Client: What surface does my nanobody cover on its target, a DUF6265 domain-containing protein from Sphingomonadales?

Target: MGALLVLATGAALALAGDTATLPDWMAGCWVSETEGEWVEECWTPARGGIMLGTNRTGKRSGGESPAGWEMMQIGPVHPDAEPAVRGLAFRASLRGSPWTAFERVAGTAPGVTFLNTGHDYPQRIHYWREGELLKAEVSLADGSESMKWTFRKAE

Starting nanobody: DVQLVESGGGLVQAGGSLRLSCAASGFTFSKYFMYWGRQAPGKGREWVSGILLSNSNTAYASSVKGRFTISRDNAKNTLYLQMNNLKPEDTALYYCVKAMLGKFVTFKDEDWFDYWGQGTQVTVSS

In silico complex, binder last:
């Protein structure tokens, strides 16, 4: 009865399904601001095996150029495969350009890491949480040329 | 205020060399990708070369690869372009470019270019 019954509660089973493989903890809208430049990134909650994202960047000054933007998707590499081998990919389109895919790789660091060693930059994308913050890092595959963002939840 | 001040241009014979410099101020230089661009007479702006945050990661337009070398000195907030074996078709206004911070900025994504310097003229005589 004891610990096994407690561990089998609905919370554990719900988290083991689709949401356990998708980084649902990235859901929401997030904002970072540095040196008069702002970045906004939004993700839908995990649903139907995918998450959809947007990113916008611009300057706080009143005479702004059009914002930079991209669309993103996190979902299975092989959606028709058996669940154990479907994989997970991060896909991005910069201003409507052809989509680039980064496949999830295993790691010991908290969060989720996606890799594409065939892309010029970035090759590595890493997301994690630190308390209420969302953290993002992009780099080359070996971690060099690292750029980082610290995002706060948007109101 | 962001300032990018290019220098080192001039008149040179084909086969010669020049070294361009770009003095940067008004932002944290070491945190931004930097580029060189050029505009030849009667032509649009052309990406020439880009550099990430270190000298280990650079890219070049096919027309200049093997002849031009981009570099940066983050301690001096300065970007360089060493141009060797110059050709008449290299004649252009050369300008230093600062990108905005963006998560998926590429070497050639001109839509992320934030600020352009005024340029330095390079003229290559045949």
């Amino acid at each position: 009865m004891g610990a096994l019954l407690v561990l089998a509660t609905g919370a554990a089973l719900a988290l083991a399904g689709d949401t356990a493989t998708l980084p649902d903890w990235m859901a929401g809208c997030w904002v970072s601001e540095t040196e008069g430049e702002w970045v906004e990134e939004c993700w839908t909650p995990a649903r139907g095996g995918i998450m959809l994202g947007t990113n916008r960047t611009g300057k706080r000054s009143g005479g702004e150029s059009p914002a930079g933007w991209e669309m993103m998707q996190i979902g299975p590499v092989h959606p028709d495969a058996e669940p154990a081998v479907r994989g997970l990919a991060f896909r991005a389109s910069l201003r409507g350009s052809p989509w680039t895919a980064f496949e999830r790789v295993a790691g010991t660091a908290p969060g989720v890491t996606f890799l594409n060693t065939g892309h010029d930059y970035p090759q590595r994308i890493h997301y994690w949480r630190e308390g209420e913050l969302l953290k993002a890092e992009v780099s080359l595959a070996d971690g060099s040329e690292s750029m980082k963002w610290t995002f706060r939840k948007a109101e | 205020d962001v300032q990018l001040v290019e220098s080192g241009g001039g008149l040179v014979q084909a086969g010669g060399s020049l070294r361009l410099s770009c003095a940067a101020s008004g932002f944290t230089f070491s945190k931004y990708f930097m580029y060189w661009g050029r505009q030849a007479p009667g032509k649009g702006r052309e990406w020439v070369s880009g550099i990430l945050l270190s000298n280990s990661n650079t890219a070049y337009a096919s027309s200049v690869k093997g002849r031009f070398t981009i570099s940066r000195d983050n301690a001096k907030n300065t970007l360089y372009l060493q141009m060797n074996n110059l050709k008449p078709e290299d004649t252009a206004l050369y300008y230093c470019v600062k990108a905005m911070l963006g998560k998926f900025v590429t070497f050639k994504d001109e839509d992320w270019f934030d600020y352009w310097g005024q340029g330095t003229q390079v003229t290559v005589s045949s």

Consultant: It covers a face of strands and their adjoining loops, mixing acidic residues such as E37, E41 and E70 with hydrophobic ones such as F90, I125 and W149. Numbering runs sequentially along each chain, without an antibody scheme. All structures and binding outcomes here are predictions, with no measurements behind them.

Client: Does D111G improve recognition of the target?

Consultant: Yes, predicted recognition improves, making this the running best. In the binder's CDR3, D111 packs against target R95 and forms a salt bridge with it, while glycine makes no lasting contact. Elsewhere, binder Y32 gains a hydrogen bond to target E35, and binder M100 and L101 reach target K59 and M147, respectively. Glycine may let the loop settle more comfortably, outweighing the lost bridge.

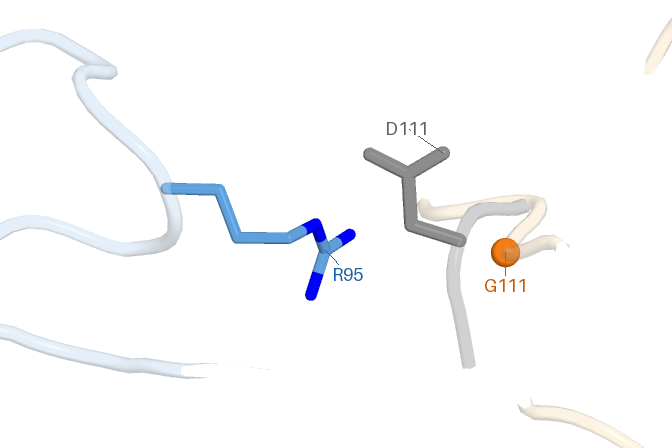
D111G beside target R95, with the old side chain gray, the new one orange and target residues blue. These views use one predicted model apiece and draw its polar contacts as dashes; only those that persist from model to model count as bonds in the text.

Client: Is the F33V/L101R/G102H/F113N mutant worth pursuing?

Consultant: Yes, it is predicted to bind better, and all four substitutions carry forward. In CDR1, V33 gives up phenylalanine's packing on target Y121 and M147. In CDR3, R101 adds a hydrogen bond to the target's K148 backbone, and H102 forms one with target N55. N113 trades packing on target G68 and R95 for hydrogen bonds to K59 and the backbone of E64, S65 and P66. Binder K103 also gains salt bridges to target E41 and E70. These polar contacts may help, but no single substitution can take the credit.

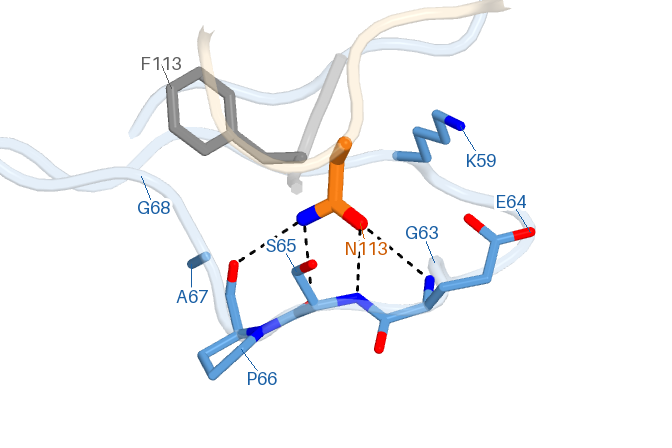
F113N with target K59 and the stretch from G63 to G68.

Client: Should K103P/K108R/W112Y/N113F be avoided?

Consultant: As a set, yes: predicted binding drops. All four lie in CDR3. Proline removes K103's salt bridges to target E41 and E70, retaining only packing on W149. R108 loses the bridge to target D120, Y112 loses contact with target P66 and R95, and F113 abandons asparagine's hydrogen bonds. Leaving the glutamates without their lysine is a plausible cost, though the losses cannot be separated.

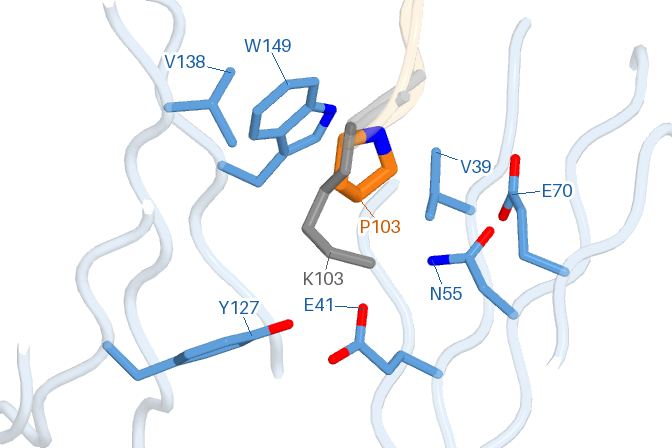
K103P among target E41, E70, Y127, V138 and W149.

Client: Is S56L/K98L/R101S/F104V an improvement or a regression over the running best?

Consultant: A predicted regression. CDR2 position 56 only grazes target E145 either way. In CDR3, L98 loses the salt bridge to target E37, and S101 gains a hydrogen bond to E37 but lets go of M147 and K148. F104 fills a largely hydrophobic target pocket including F90, A92, F102, P122 and I125, of which valine packs only against A92. An underfilled pocket and the missing bridge could both contribute.

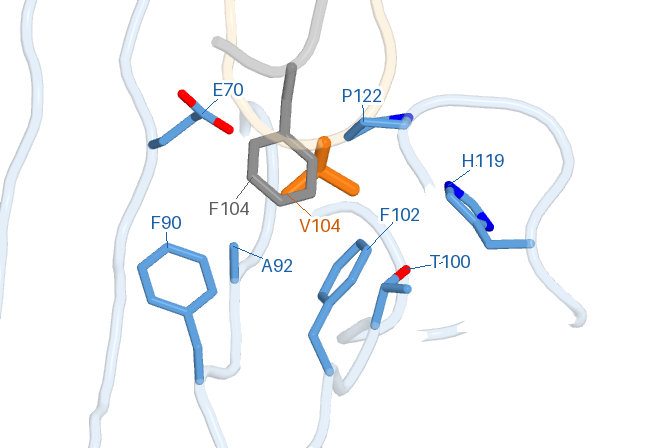
F104V with target E70, F90, A92, F102 and P122.

Client: What happens to binding with F27E/S56G/F107Y/N113F?

Consultant: It probably deteriorates sharply, and the mutant cannot be placed reliably on the target. Beforehand, F27 in CDR1 and S56 in CDR2 merely brush target E35 and E145, respectively. In CDR3, F107 rests on target Y121, and N113 hydrogen-bonds to the target's K59 and nearby loop. Without a trustworthy structure, the cause stays open, although N113F has now appeared in two unfavorable combinations.

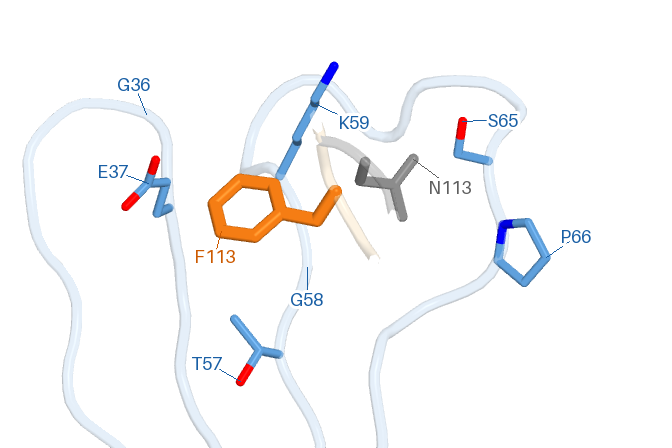
N113F with target T57, G58, K59, S65 and P66.

Client: Does binding go down after H102G?

Consultant: No, it is predicted to stay level, and the running best keeps histidine. Reverting this CDR3 position removes a hydrogen bond to target N55 and packing on T57 and E70. Meanwhile, binder R101 and K103 gain hydrogen bonds to target W149 and Y127, respectively. Histidine therefore seems dispensable, perhaps because its neighbors compensate.

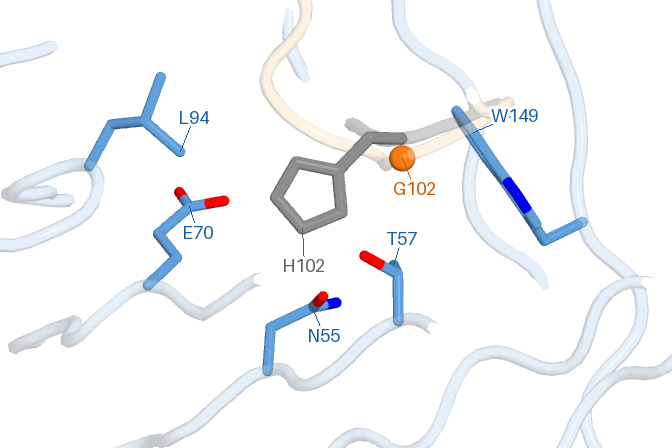
H102G near target N55, T57, E70, L94 and W149.

Client: Does Y32F give better recognition?

Consultant: No, computed recognition is essentially unaffected, so tyrosine stays. Removing the hydroxyl from this CDR1 residue costs a hydrogen bond to target E35, but the ring still packs there. That bond apparently adds little, as often happens when water can serve as an alternative partner.

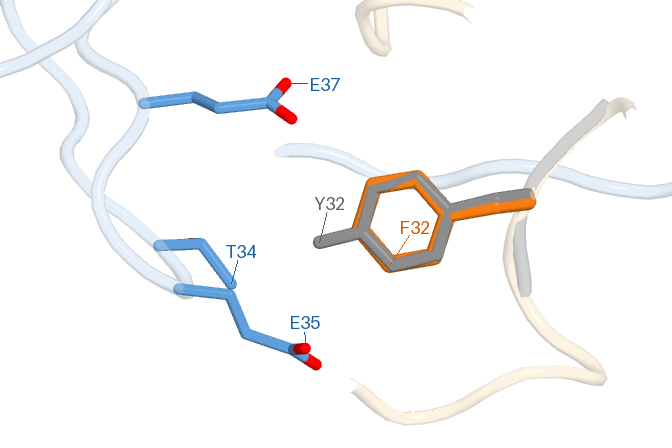
Y32F beside target T34, E35 and E37.

Client: Is W112Y worth pursuing on its own?

Consultant: Yes, the mutant is expected to bind better and becomes the running best. Tryptophan at this CDR3 position packs on target P66 and R95. Tyrosine keeps both, adds A67 and G68, and hydrogen-bonds to the P66 backbone. Binder F104 also reaches target L94. The smaller ring seems to fit this loop better, a benefit hidden in the earlier combination.

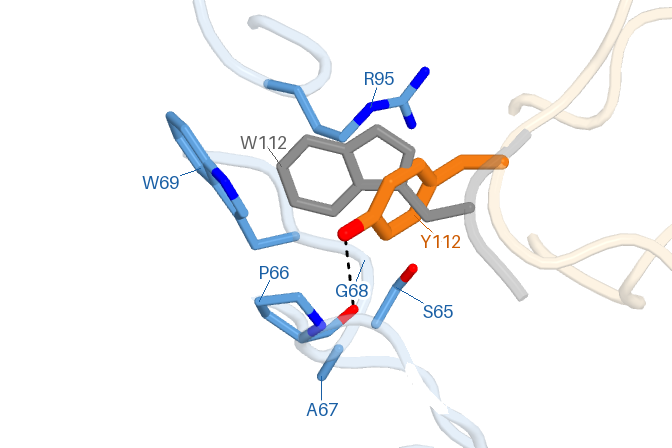
W112Y with target S65 through W69 and R95.

Client: Should I steer clear of A99P?

Consultant: Yes, modelled binding falls. Both residues hardly touch target E37 from this CDR3 position, so direct contacts explain little. Further along, binder F104 loses target L94, binder F107 loses target Y121, and binder Y112 loses its hydrogen bond. Proline restricts the backbone and may distort the loop from its base.

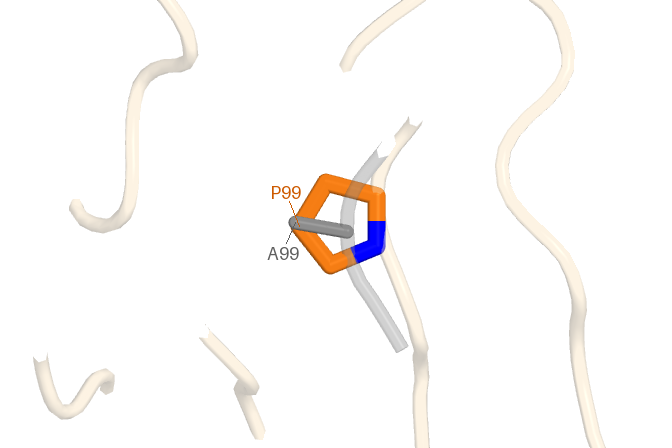
A99P, with no target residue close enough to be drawn.

Client: Is H102Y a step forward or back?

Consultant: Neither; it is predicted to perform on par and is not adopted. In the current running best, this CDR3 histidine only skims the target. Tyrosine packs on target T57 and G68, while binder Y115 loses its packing on target E37. With glycine also neutral earlier, the position looks tolerant of very different sizes.

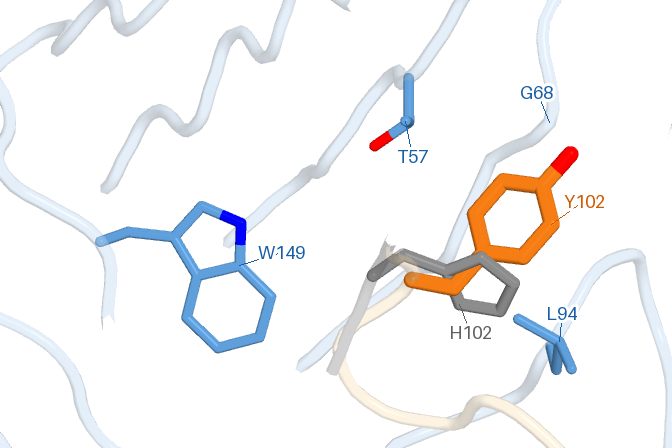
H102Y near target T57, G68, L94 and W149.

Client: How does binding respond to L53Y?

Consultant: It probably worsens. This CDR2 residue keeps its backbone hydrogen bond to target E145, and the new ring packs on Y121, E145 and M147. However, binder V105 loses target M147, binder F104 loses target L94, and binder Y112 loses its hydrogen bond. The bulkier side chain may nudge CDR3 aside, so extra local packing need not mean a better interface.

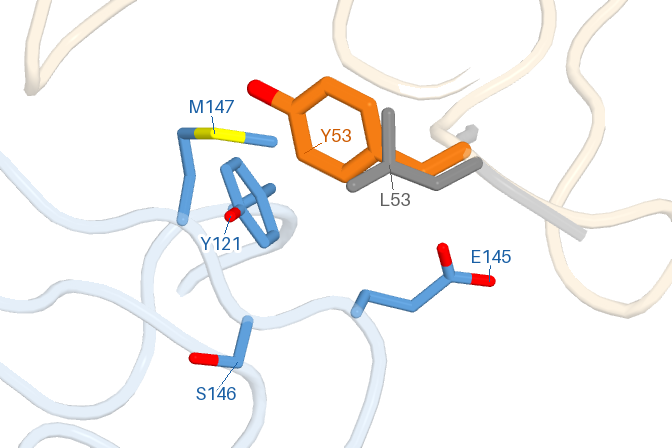
L53Y with target Y121, E145, S146 and M147.

Client: Does Y112D lower binding?

Consultant: Yes, predicted binding goes down. The CDR3 tyrosine lies against target P66, A67, G68 and R95, whereas aspartate holds no stable contact, even with the positively charged R95. This patch appears to reward a broad ring more than a complementary charge.

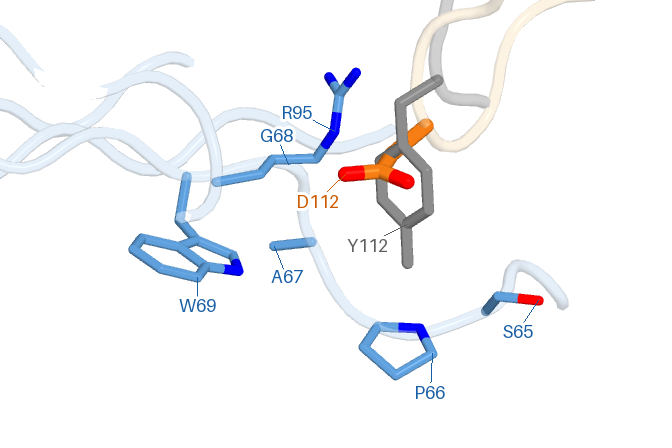
Y112D with target S65 through W69 and R95.

Client: Does Y112F improve recognition?

Consultant: No, recognition is about the same in the prediction, and tyrosine remains. Phenylalanine loses the hydrogen bond and packing at target P66 but still covers A67, G68 and R95. This suggests that a single aromatic ring matters more than the hydroxyl. It also makes that lost bond an unlikely sole explanation for the A99P and L53Y results.

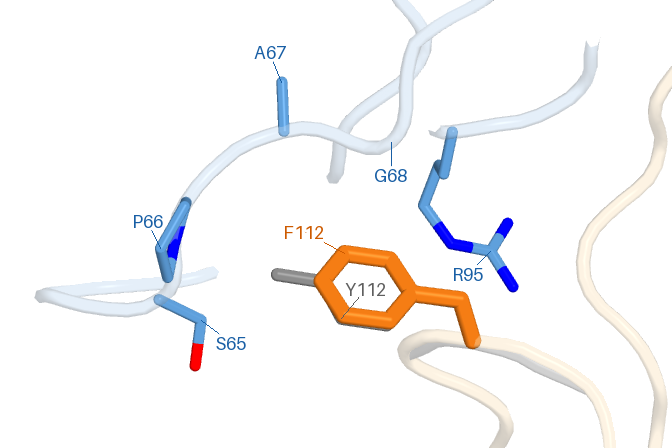
Y112F with target S65 through G68 and R95.

Client: Is R101A worth taking further?

Consultant: No, it is predicted to bind worse. Alanine preserves this CDR3 position's backbone hydrogen bond to target E37. It cannot reproduce arginine's packing on target M147 and W149 or its hydrogen bond to the K148 backbone. A long side chain with a polar tip seems useful for reaching that strand.

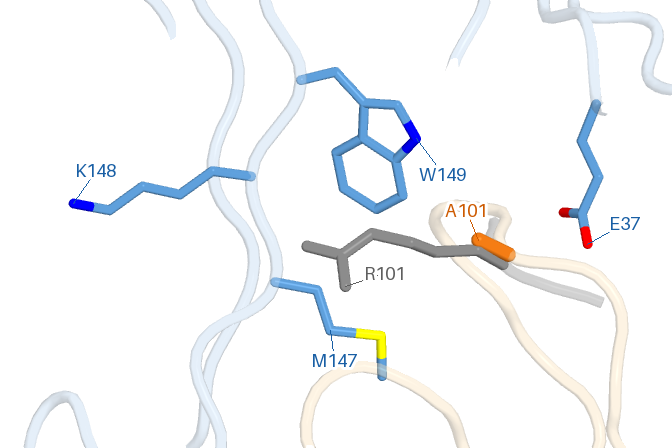
R101A with target E37, M147, K148 and W149.

Client: Is F104M one to avoid?

Consultant: Not necessarily; it is neutral in the prediction, so phenylalanine stays. At this CDR3 position, methionine retains target L94, F102 and P122 and adds H119, while giving up E70, F90, A92 and I125. A sizeable, flexible hydrophobic side chain can apparently stand in for the ring.

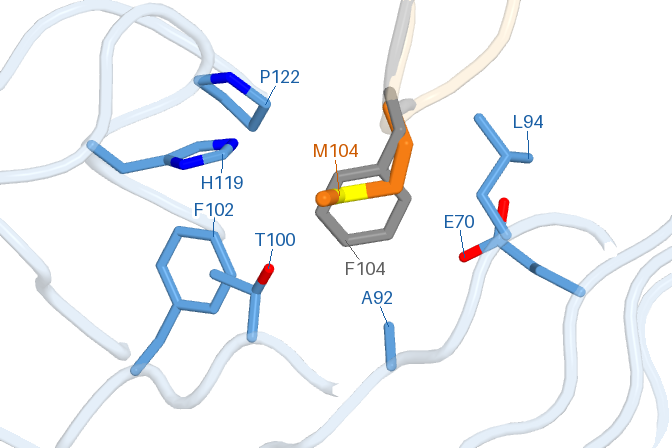
F104M among target E70, A92, L94, F102, H119 and P122.

Client: How does F27R/N57R/F104Y/Y115N compare with the running best?

Consultant: It is a predicted regression. R27 in CDR1 makes no lasting contact, and nearby binder T28 and Y32 lose their hydrogen bonds to target E35. In CDR2, R57 exchanges a hydrogen bond to target E145 for packing on L140. In CDR3, Y104 shifts to hydrogen-bond with target E41 and Y127, leaving F102 and P122, while N115 loses tyrosine's hold on target E37 and K59. The new bonds apparently cannot offset the losses, though no one substitution can be blamed.

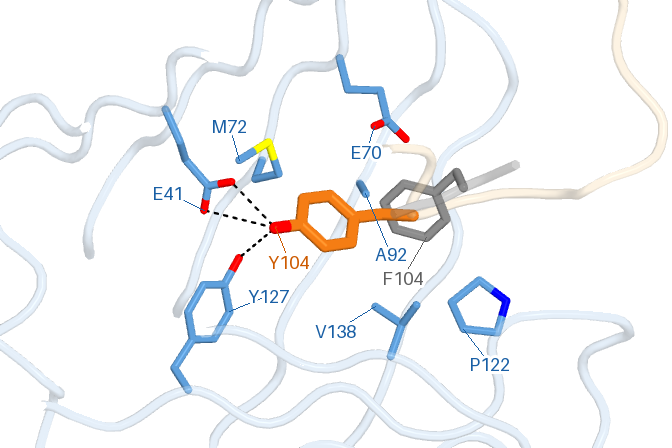
F104Y with target E41, E70, M72, Y127 and V138.

Client: Which design is best overall?

Consultant: The one carrying F33V/L101R/G102H/D111G/W112Y/F113N. It is predicted to bind far better than the starting nanobody, with a confidently modelled interface.

Final nanobody: DVQLVESGGGLVQAGGSLRLSCAASGFTFSKYVMYWGRQAPGKGREWVSGILLSNSNTAYASSVKGRFTISRDNAKNTLYLQMNNLKPEDTALYYCVKAMRHKFVTFKDEGYNDYWGQGTQVTVSS

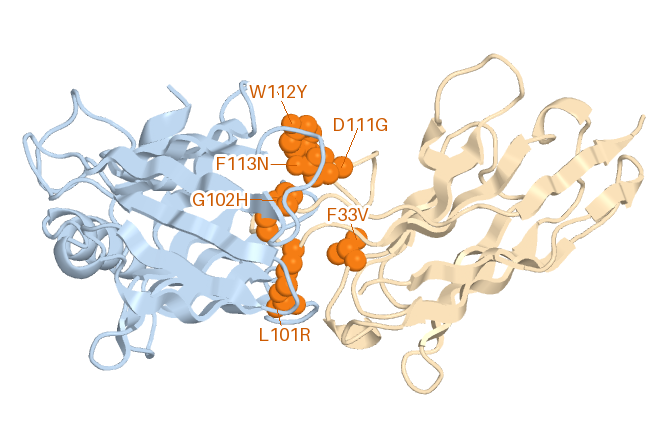
The final complex, with the target pale blue, the binder pale orange and side chains that differ from the start as orange spheres.

Client: So what does this target want from a binder?

Consultant: The predictions favor an interface carried mainly by CDR3. Single substitutions support a long side chain such as arginine at binder position 101, reaching target M147 through W149, and tyrosine or phenylalanine at 112, lying against the target's A67, G68 and R95. Position 104 accepts phenylalanine or methionine in the hydrophobic pocket, glycine is preferred to aspartate at 111, and positions 32 and 102 allow some freedom.

Less certainly, because the evidence comes from combinations, they favor binder K98 facing target E37, binder K103 facing target E41 and E70, and binder N113 bonding to the target's K59 and P66. CDR1 and CDR2 add hydrogen bonds to target E35 and E145, respectively. On the binder, the predictions argue against proline at 99, tyrosine at 53, alanine at 101 and aspartate at 112, and suggest caution with any combination that strips away those lysines or N113.